The target is an Imm45 family immunity protein from Aliarcobacter butzleri.

Target sequence: MIDAKNWIEIKDYDKNEIYRGSYFLFNTKYPFEDRVIMMLCQNKIDEEYPFFLITITGNKAGIFPYCVLPKDCLNKDSISVNTNWLINNWNKWVNEETALTSLYIKSNLDISEIDIILTE

Starting nanobody, numbered sequentially along its chain: QVQLVESGGGLVQAGGSLRLSCAASRRPFNAYSIAWFRQAPGKEREFVAKIGNIFIPPTYGDSVKGRFTISRDKGKNTVYLQMDSLKPEDTAVYYCAAIQLDNYSTSPSAAEYWGQGTQVTVSS

A model of the two together, with the target as the first chain:
């Protein structure tokens, strides 16, 4: 069991919309580390692929977008990824070996969640 | 555990064209660039071209720049090498290879996986 505060198994995520700035935690394999966090980013350059994921942990952090998501991912009423589409298509578009019971989502990172000592 | 299979080699007259294909297993482009190398008899493997994901422009060896074009088919995990204005000096076995996306080396030692090779012969 992953002890991740504020991380929710994707099947327990109860919203239809996943917005840019959301994070995914899942198991990978070589050449990535055993587990990675990726961030959902909006792609404004290519209308056929409105979102991409970028790795933010490990030795591949920030290097290049890991994958793109096609227009089919979009909700009709917002600029967001449809949750059910993503669950059904994760293994096709993102990682073919992910067990969905090991795929976690966090909506976004708030600065208040980071223990930063700037003035204290 | 990327498997690579080349095809499209053959005999062609100088000045002609040929298109090579490299079929890759699964989704190698999330982690790997696909490169072409070639080896003429008695020579070392030479870098020809490399293509990464859609955000990275292709790179070419100096001897083929302007004549060869590398491209990829997103839906089929296939990389193509279009070879135009072929010269007898292009005669070689052509190999496709997988190199990690963040490895910018054009050395054969950067490749983690290799295909079996396909023969290209350019007659004068």
């Amino acid at each position: 069991m992953i002890d991740a505060k504020n991380w929710i198994e994707i099947k327990d995520y109860d919203k239809n919309e996943i917005y840019r700035g959301s994070y995914f935690l899942f198991n990978t394999k070589y050449p990535f580390e055993d587990r990675v966090i990726m961030m959902l980013c909006q792609n404004k350059i290519d209308e056929e692929y409105p979102f991409f994921l970028i790795t933010i942990t490990g030795n591949k952090a920030g290097i290049f977008p890991y994958c793109v998501l096609p227009k089919d991912c979009l909700n009709k009423d917002s600029i967001s990824v449809n949750t059910n589409w993503l669950i059904n298509n994760w293994n096709k578009w993102v990682n073919e070996e992910t067990a969905l019971t090991s795929l976690y989502i966090k909506s976004n990172l708030d600065i208040s969640e980071i223990d930063i000592i700037l003035t204290e | 555990q990327v498997q690579l299979v080349e095809s499209g080699g053959g005999l062609v007259q100088a000045g002609g064209s040929l298109r090579l294909s490299c079929a890759a297993s699964r989704r190698p482009f999330n982690a790997y660039s696909i490169a072409w190398f070639r080896q003429a008899p008695g020579k070392e493997r030479e870098f020809v071209a490399k293509i990464g994901n859609i955000f990275i422009p292709p790179t070419y060896g100096d001897s083929v720049k302007g004549r060869f074009t590398i491209s990829r088919d997103k839906g089929k995990n296939t990389v193509y090498l279009q070879m135009d204005s072929l010269k007898p000096e292009d005669t070689a076995v052509y190999y496709c290879a997988a190199i990690q996306l963040d490895n910018y080396s054009t050395s054969p030692s950067a490749a983690e996986y290799w295909g079996q090779g396909t023969q290209v012969t350019v007659s004068s």

All structures and binding effects described here are computed, not measured.

The first trial applies R26S+I56Y+D102N to the starting design, and predicted binding is greatly reduced. Before these swaps, binder R26 in CDR1 forms salt bridges with target E96 and E97, I56 in CDR2 rests on target F64, and D102 in CDR3 pairs with target K60. The variant cannot be placed reliably on the target. Lost charge pairing is a plausible cause, although no single swap can be blamed. The starting design remains the current lead.

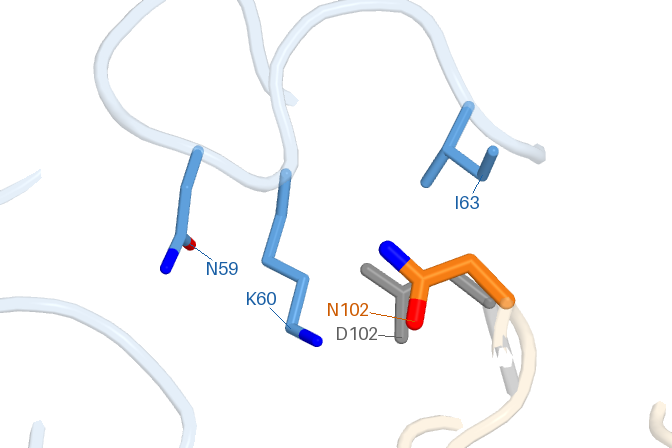
D102N near target N59, K60 and I63, with the variant laid onto the earlier pose and the old side chain in gray, the new in orange and target residues in blue. These views use one predicted model apiece and draw its polar contacts as dashes; the text counts only contacts that most of the models share.

With R26I+R27T+L101E, the modelled interaction gets stronger. Binder position 26 gives up its salt bridges and only grazes target E96. Position 27 leaves target K92, and the threonine instead hydrogen-bonds to target K29 and E97 while lying against E96. Binder E101 has no stable partner, where leucine only brushed target F64. Nearby, binder P28 meets target K29, the F29 backbone bonds to target E96, and N30 bonds to the backbone of target W93. A better-seated CDR1 may therefore outweigh the lost salt bridges, and all three swaps are carried forward.

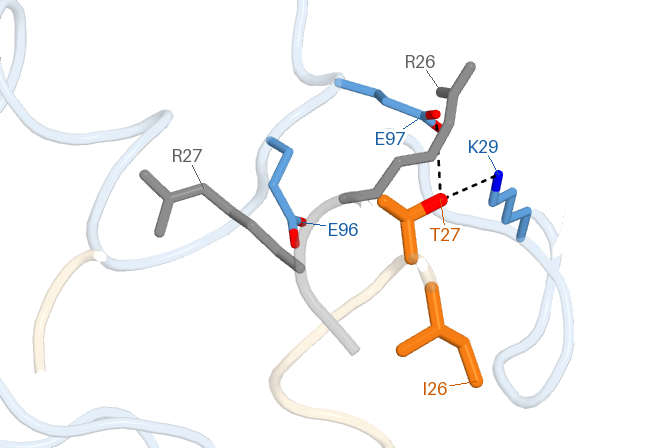
R27T and R26I beside target K29, E96 and E97, with the old binder laid onto the new pose.

T27S leaves predicted binding essentially unchanged. The binder's serine hydrogen-bonds to target E96, replacing threonine's bonds to target K29 and E97. A small hydroxyl side chain can apparently find alternative partners in this charged patch, with or without the methyl group. The current lead keeps T27.

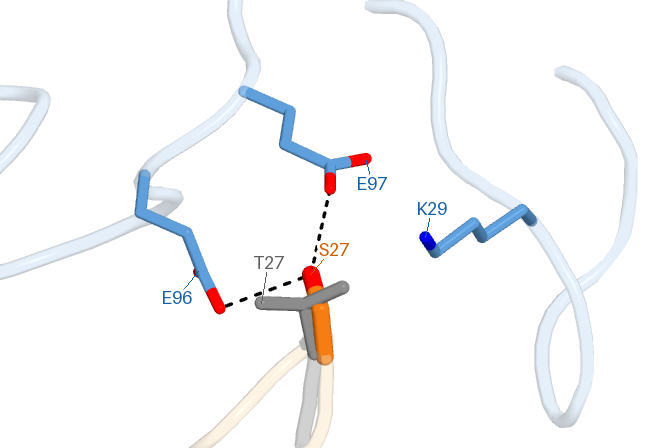
T27S with target K29, E96 and E97.

The F29I+I54P variant is predicted to bind better. Binder I29 retains the backbone hydrogen bond to target E96 and adds packing against that residue, while binder P28 gains contact with target F32. In CDR2, proline keeps isoleucine's contact with target V68 but loses the one with Y49. The gain could reflect a closer CDR1 fit, a stiffer CDR2, or both. This variant becomes the current lead.

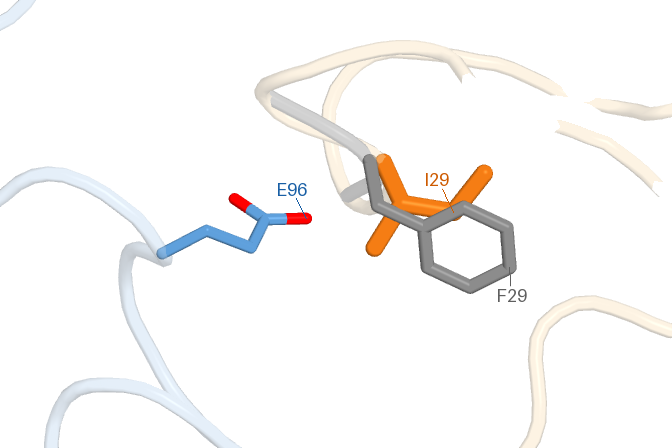
F29I next to target E96.

For A31P+Y32G+D102L, the predicted effect is strongly negative. In the current lead, binder A31 sits against target P31 and F32, binder Y32 also covers target P31, and binder D102 pairs with target K60. No dependable model of the new complex emerges. Proline restricts the backbone, glycine removes an aromatic ring and leucine cannot form a salt bridge, so any of them could contribute. None is kept.

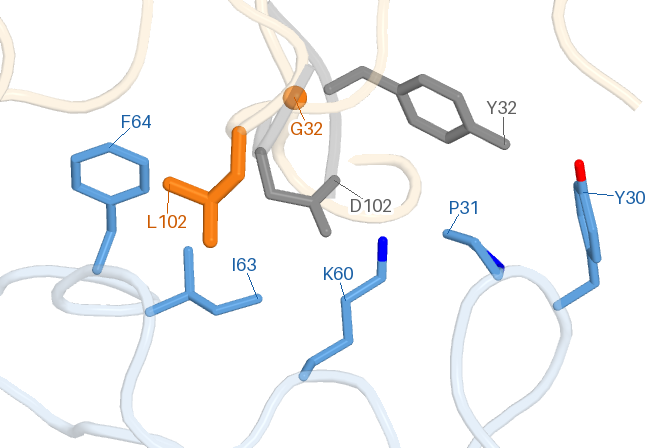
D102L and Y32G among target Y30, P31, K60, I63 and F64, with the variant laid onto the earlier pose.

I56L+Y104F+E112K is predicted to weaken binding sharply. Binder I56 and Y104 both lie against target F64 beforehand, and binder E112 touches and hydrogen-bonds to target Y30. The variant's placement is too uncertain to say what replaces these contacts. The charge reversal at 112 is the most drastic chemical change and a reasonable suspect, but the trial does not separate it from the milder swaps. The current lead stands.

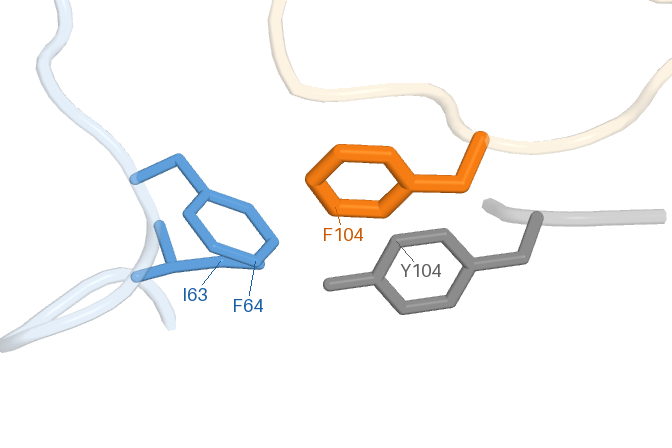
Y104F beside target I63 and F64.

Under T27R+P28L, the modelled interaction gets weaker. The binder's arginine forms a salt bridge with target E97 and engages target Y30, N95 and E96, but it also brings positive charge close to target K29. Leucine loses proline's hold on target K29 and F32. Although binder I26 and N53 gain contacts, I29 lets go of target E96 and P54 of target V68. A new salt bridge seems insufficient to offset the like charge and disturbed packing, and both swaps are dropped.

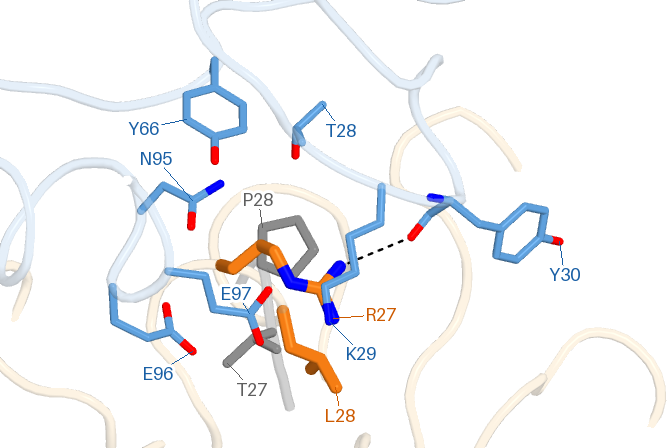
T27R and P28L with target residues including K29, Y30, N95, E96 and E97.

The swap I56V has a neutral predicted effect. Valine rests on target F64 as isoleucine does, which suggests that the extra carbon adds little at this binder position. The current lead retains I56.

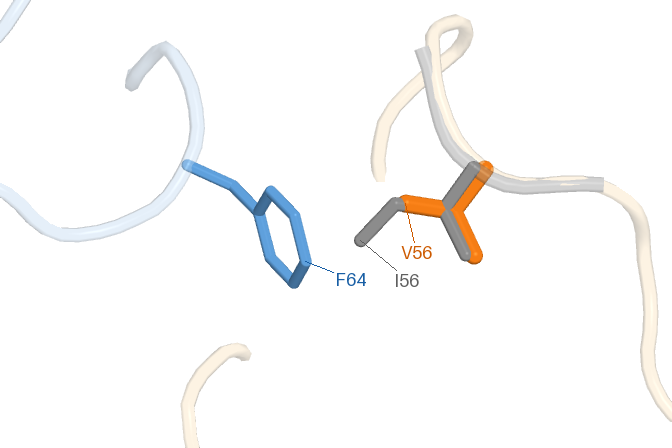
I56V next to target F64.

A binder carrying N30M is predicted to bind worse. Its original asparagine lies against target Y66 and C67 and hydrogen-bonds to the backbone of target W93 and V94, whereas methionine keeps only the Y66 contact. Exposed backbone groups need polar partners, and a largely nonpolar side chain probably cannot stand in for the amide. N30 stays.

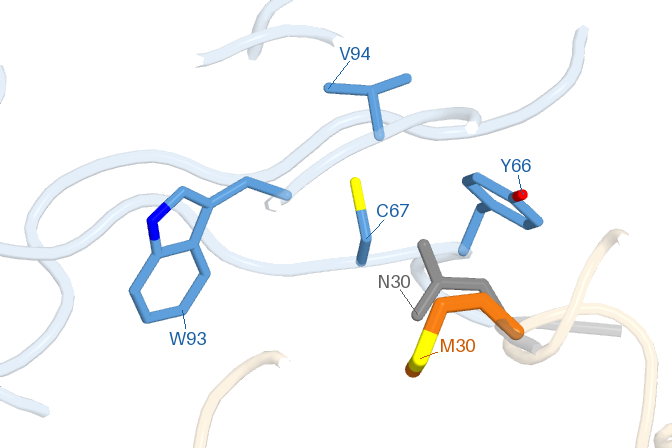
N30M with target Y66, C67, W93 and V94.

Predicted binding is reduced by D102Q. The binder's glutamine still touches target I63, but the salt bridge to target K60 becomes an ordinary hydrogen bond, and packing against that lysine is lost. Because the swap is made alone, it supports the inference that negative charge matters here, as the earlier combinations containing D102N and D102L could only suggest. The aspartate is retained.

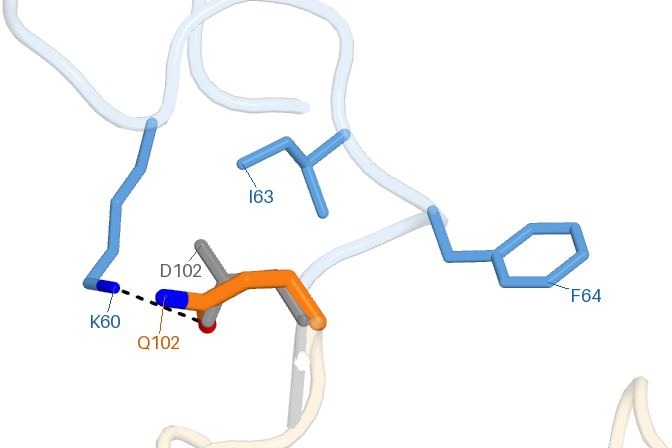
D102Q beside target K60, I63 and F64.

Combining N30Y+N53I+D102Q makes the modelled interaction far weaker. The replaced binder residues all make polar contacts: N30 to the backbone of target W93 and V94, N53 to the backbone of target P65, and D102 to target K60. No credible bound arrangement is found for the variant. D102Q alone has a smaller predicted cost, so replacing one or both asparagines probably adds to the damage. The current lead is unchanged.

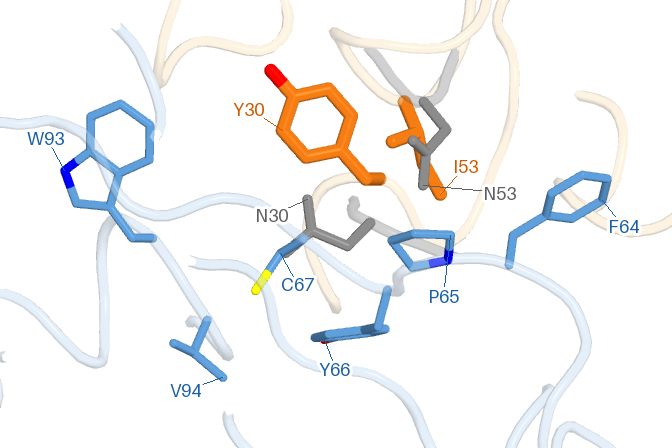
N30Y and N53I near target F64, P65, Y66, C67, W93 and V94, with the variant laid onto the earlier pose.

The trial of I26A+Y32R+I56T gives a large negative predicted effect. In the current lead, I26 makes only glancing contact with target E96, while Y32 and I56 cover the nonpolar rings of target P31 and F64, respectively. Charged or polar replacements may suit those surfaces poorly, though without a trustworthy model of the complex this remains conjecture. The swaps are discarded.

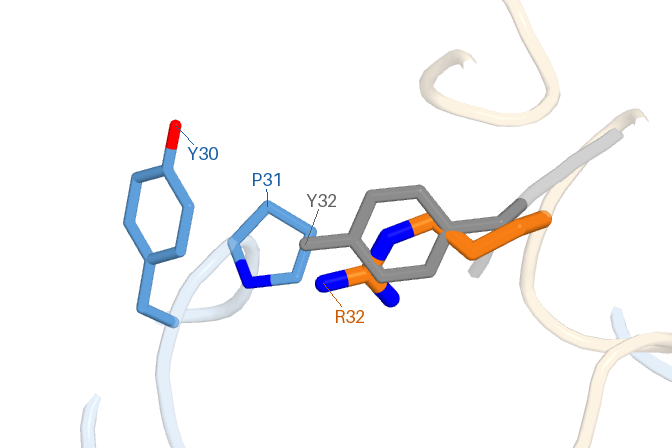
Y32R near target Y30 and P31, with the variant laid onto the earlier pose.

F55Y is predicted to strengthen binding. The binder's phenylalanine already nestles among target N43, F52, P65 and V68. Tyrosine preserves those contacts, extends to target D46 and Y49, and hydrogen-bonds to the Y49 backbone, while neighbouring binder P54 also comes to rest on Y49. The site appears to suit a ring that covers its hydrophobic surface and carries a hydroxyl to its polar edge. The swap joins the current lead.

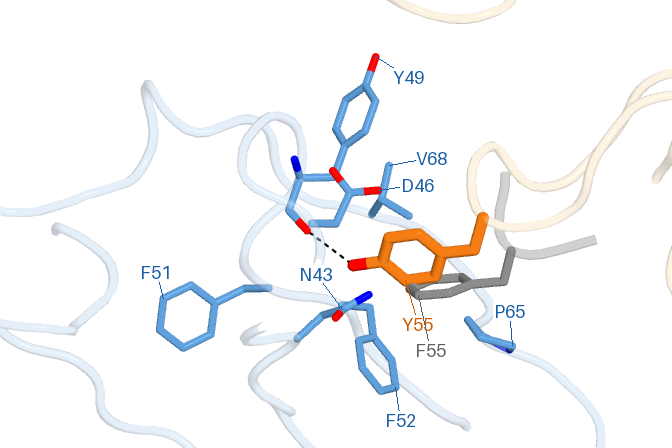
F55Y among target N43, D46, Y49, F51, F52, P65 and V68.

With N30D+A31G, the binder is predicted to bind much worse. Its N30 normally bonds to the backbone of target W93 and V94, and its A31 fits against target P31 and F32; the variant's own contacts cannot be established. Aspartate resembles asparagine in shape, but its charged side chain cannot donate hydrogen bonds and would sit near acidic target E96. Glycine removes a methyl group and loosens the loop. Either change could be responsible, and neither is adopted.

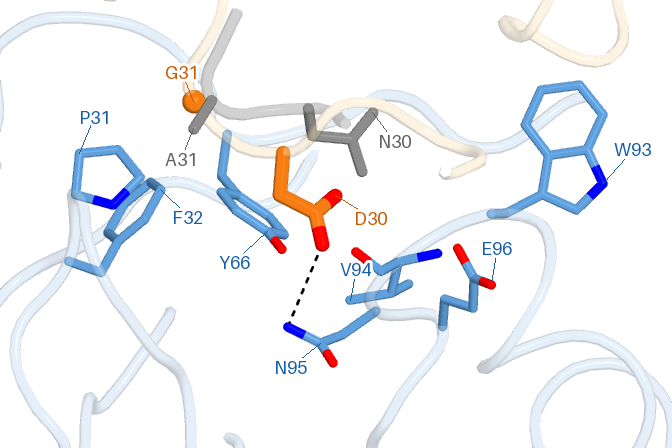
N30D and A31G with target P31, F32, Y66, W93, V94, N95 and E96.

T27L greatly reduces predicted binding. Leucine cannot reproduce threonine's hydrogen bonds to target K29 and E97, and it scarcely reaches target E96. The disturbance spreads along CDR1, as binder P28 loses target F32 and I29 loses both its backbone bond and its packing with target E96. New contacts from binder I29 to target W93 and from N53 to target F64 do not compensate. Since serine is tolerated, a small hydroxyl side chain probably helps seat the whole segment. T27 is kept.

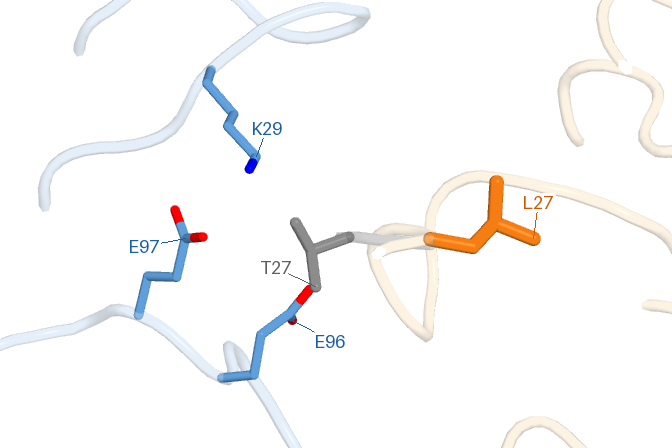
T27L beside target K29, E96 and E97.

The best design overall carries R26I+R27T+F29I+I54P+F55Y+L101E. Its interface is modelled with confidence, and it is predicted to bind far better than the starting nanobody.

Final sequence: QVQLVESGGGLVQAGGSLRLSCAASITPINAYSIAWFRQAPGKEREFVAKIGNPYIPPTYGDSVKGRFTISRDKGKNTVYLQMDSLKPEDTAVYYCAAIQEDNYSTSPSAAEYWGQGTQVTVSS

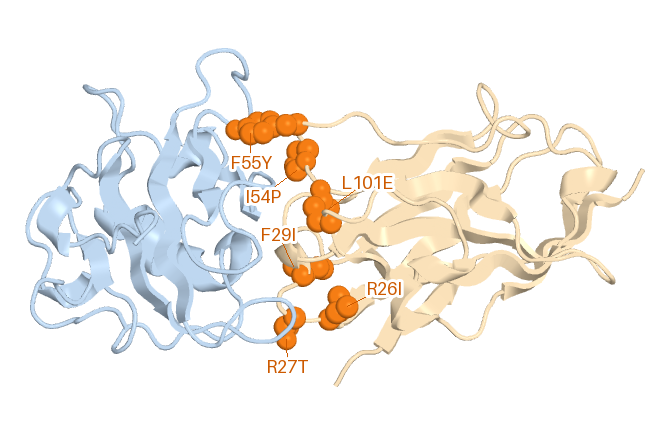
The final complex, with the target in pale blue, the binder in pale orange and side chains that differ from the start as orange spheres.

Against this target, the predictions favor a CDR1 that combines compact side chains with well-placed hydrogen bonds. Binder position 27 does best with threonine or serine facing target K29, E96 and E97, and position 30 with asparagine facing the backbone of target W93 and V94. Around them, binder P28, I29, A31 and Y32 cover target K29, P31, F32 and E96, although these positions are only ever varied in combination.

In CDR2, the clearest predicted preference is for tyrosine over phenylalanine at 55, where it lies against target F52, P65 and V68 and bonds to the Y49 backbone. Binder N53 bonds to the backbone of target P65, P54 touches target Y49 and V68, and position 56 accepts valine as readily as isoleucine. In CDR3, the models favor aspartate at 102 opposite target K60. Binder Q100 and E112 hydrogen-bond to target Y30, and in the final model E101 and D102 lie against target F64.

The predictions argue against leucine at 27, methionine at 30 and loss of the charge at 102. With less certainty about individual causes, they also disfavor combinations that disturb binder positions 28, 31, 32, 53 or 112. They favor a binder that keeps its polar anchors intact and builds close packing around them.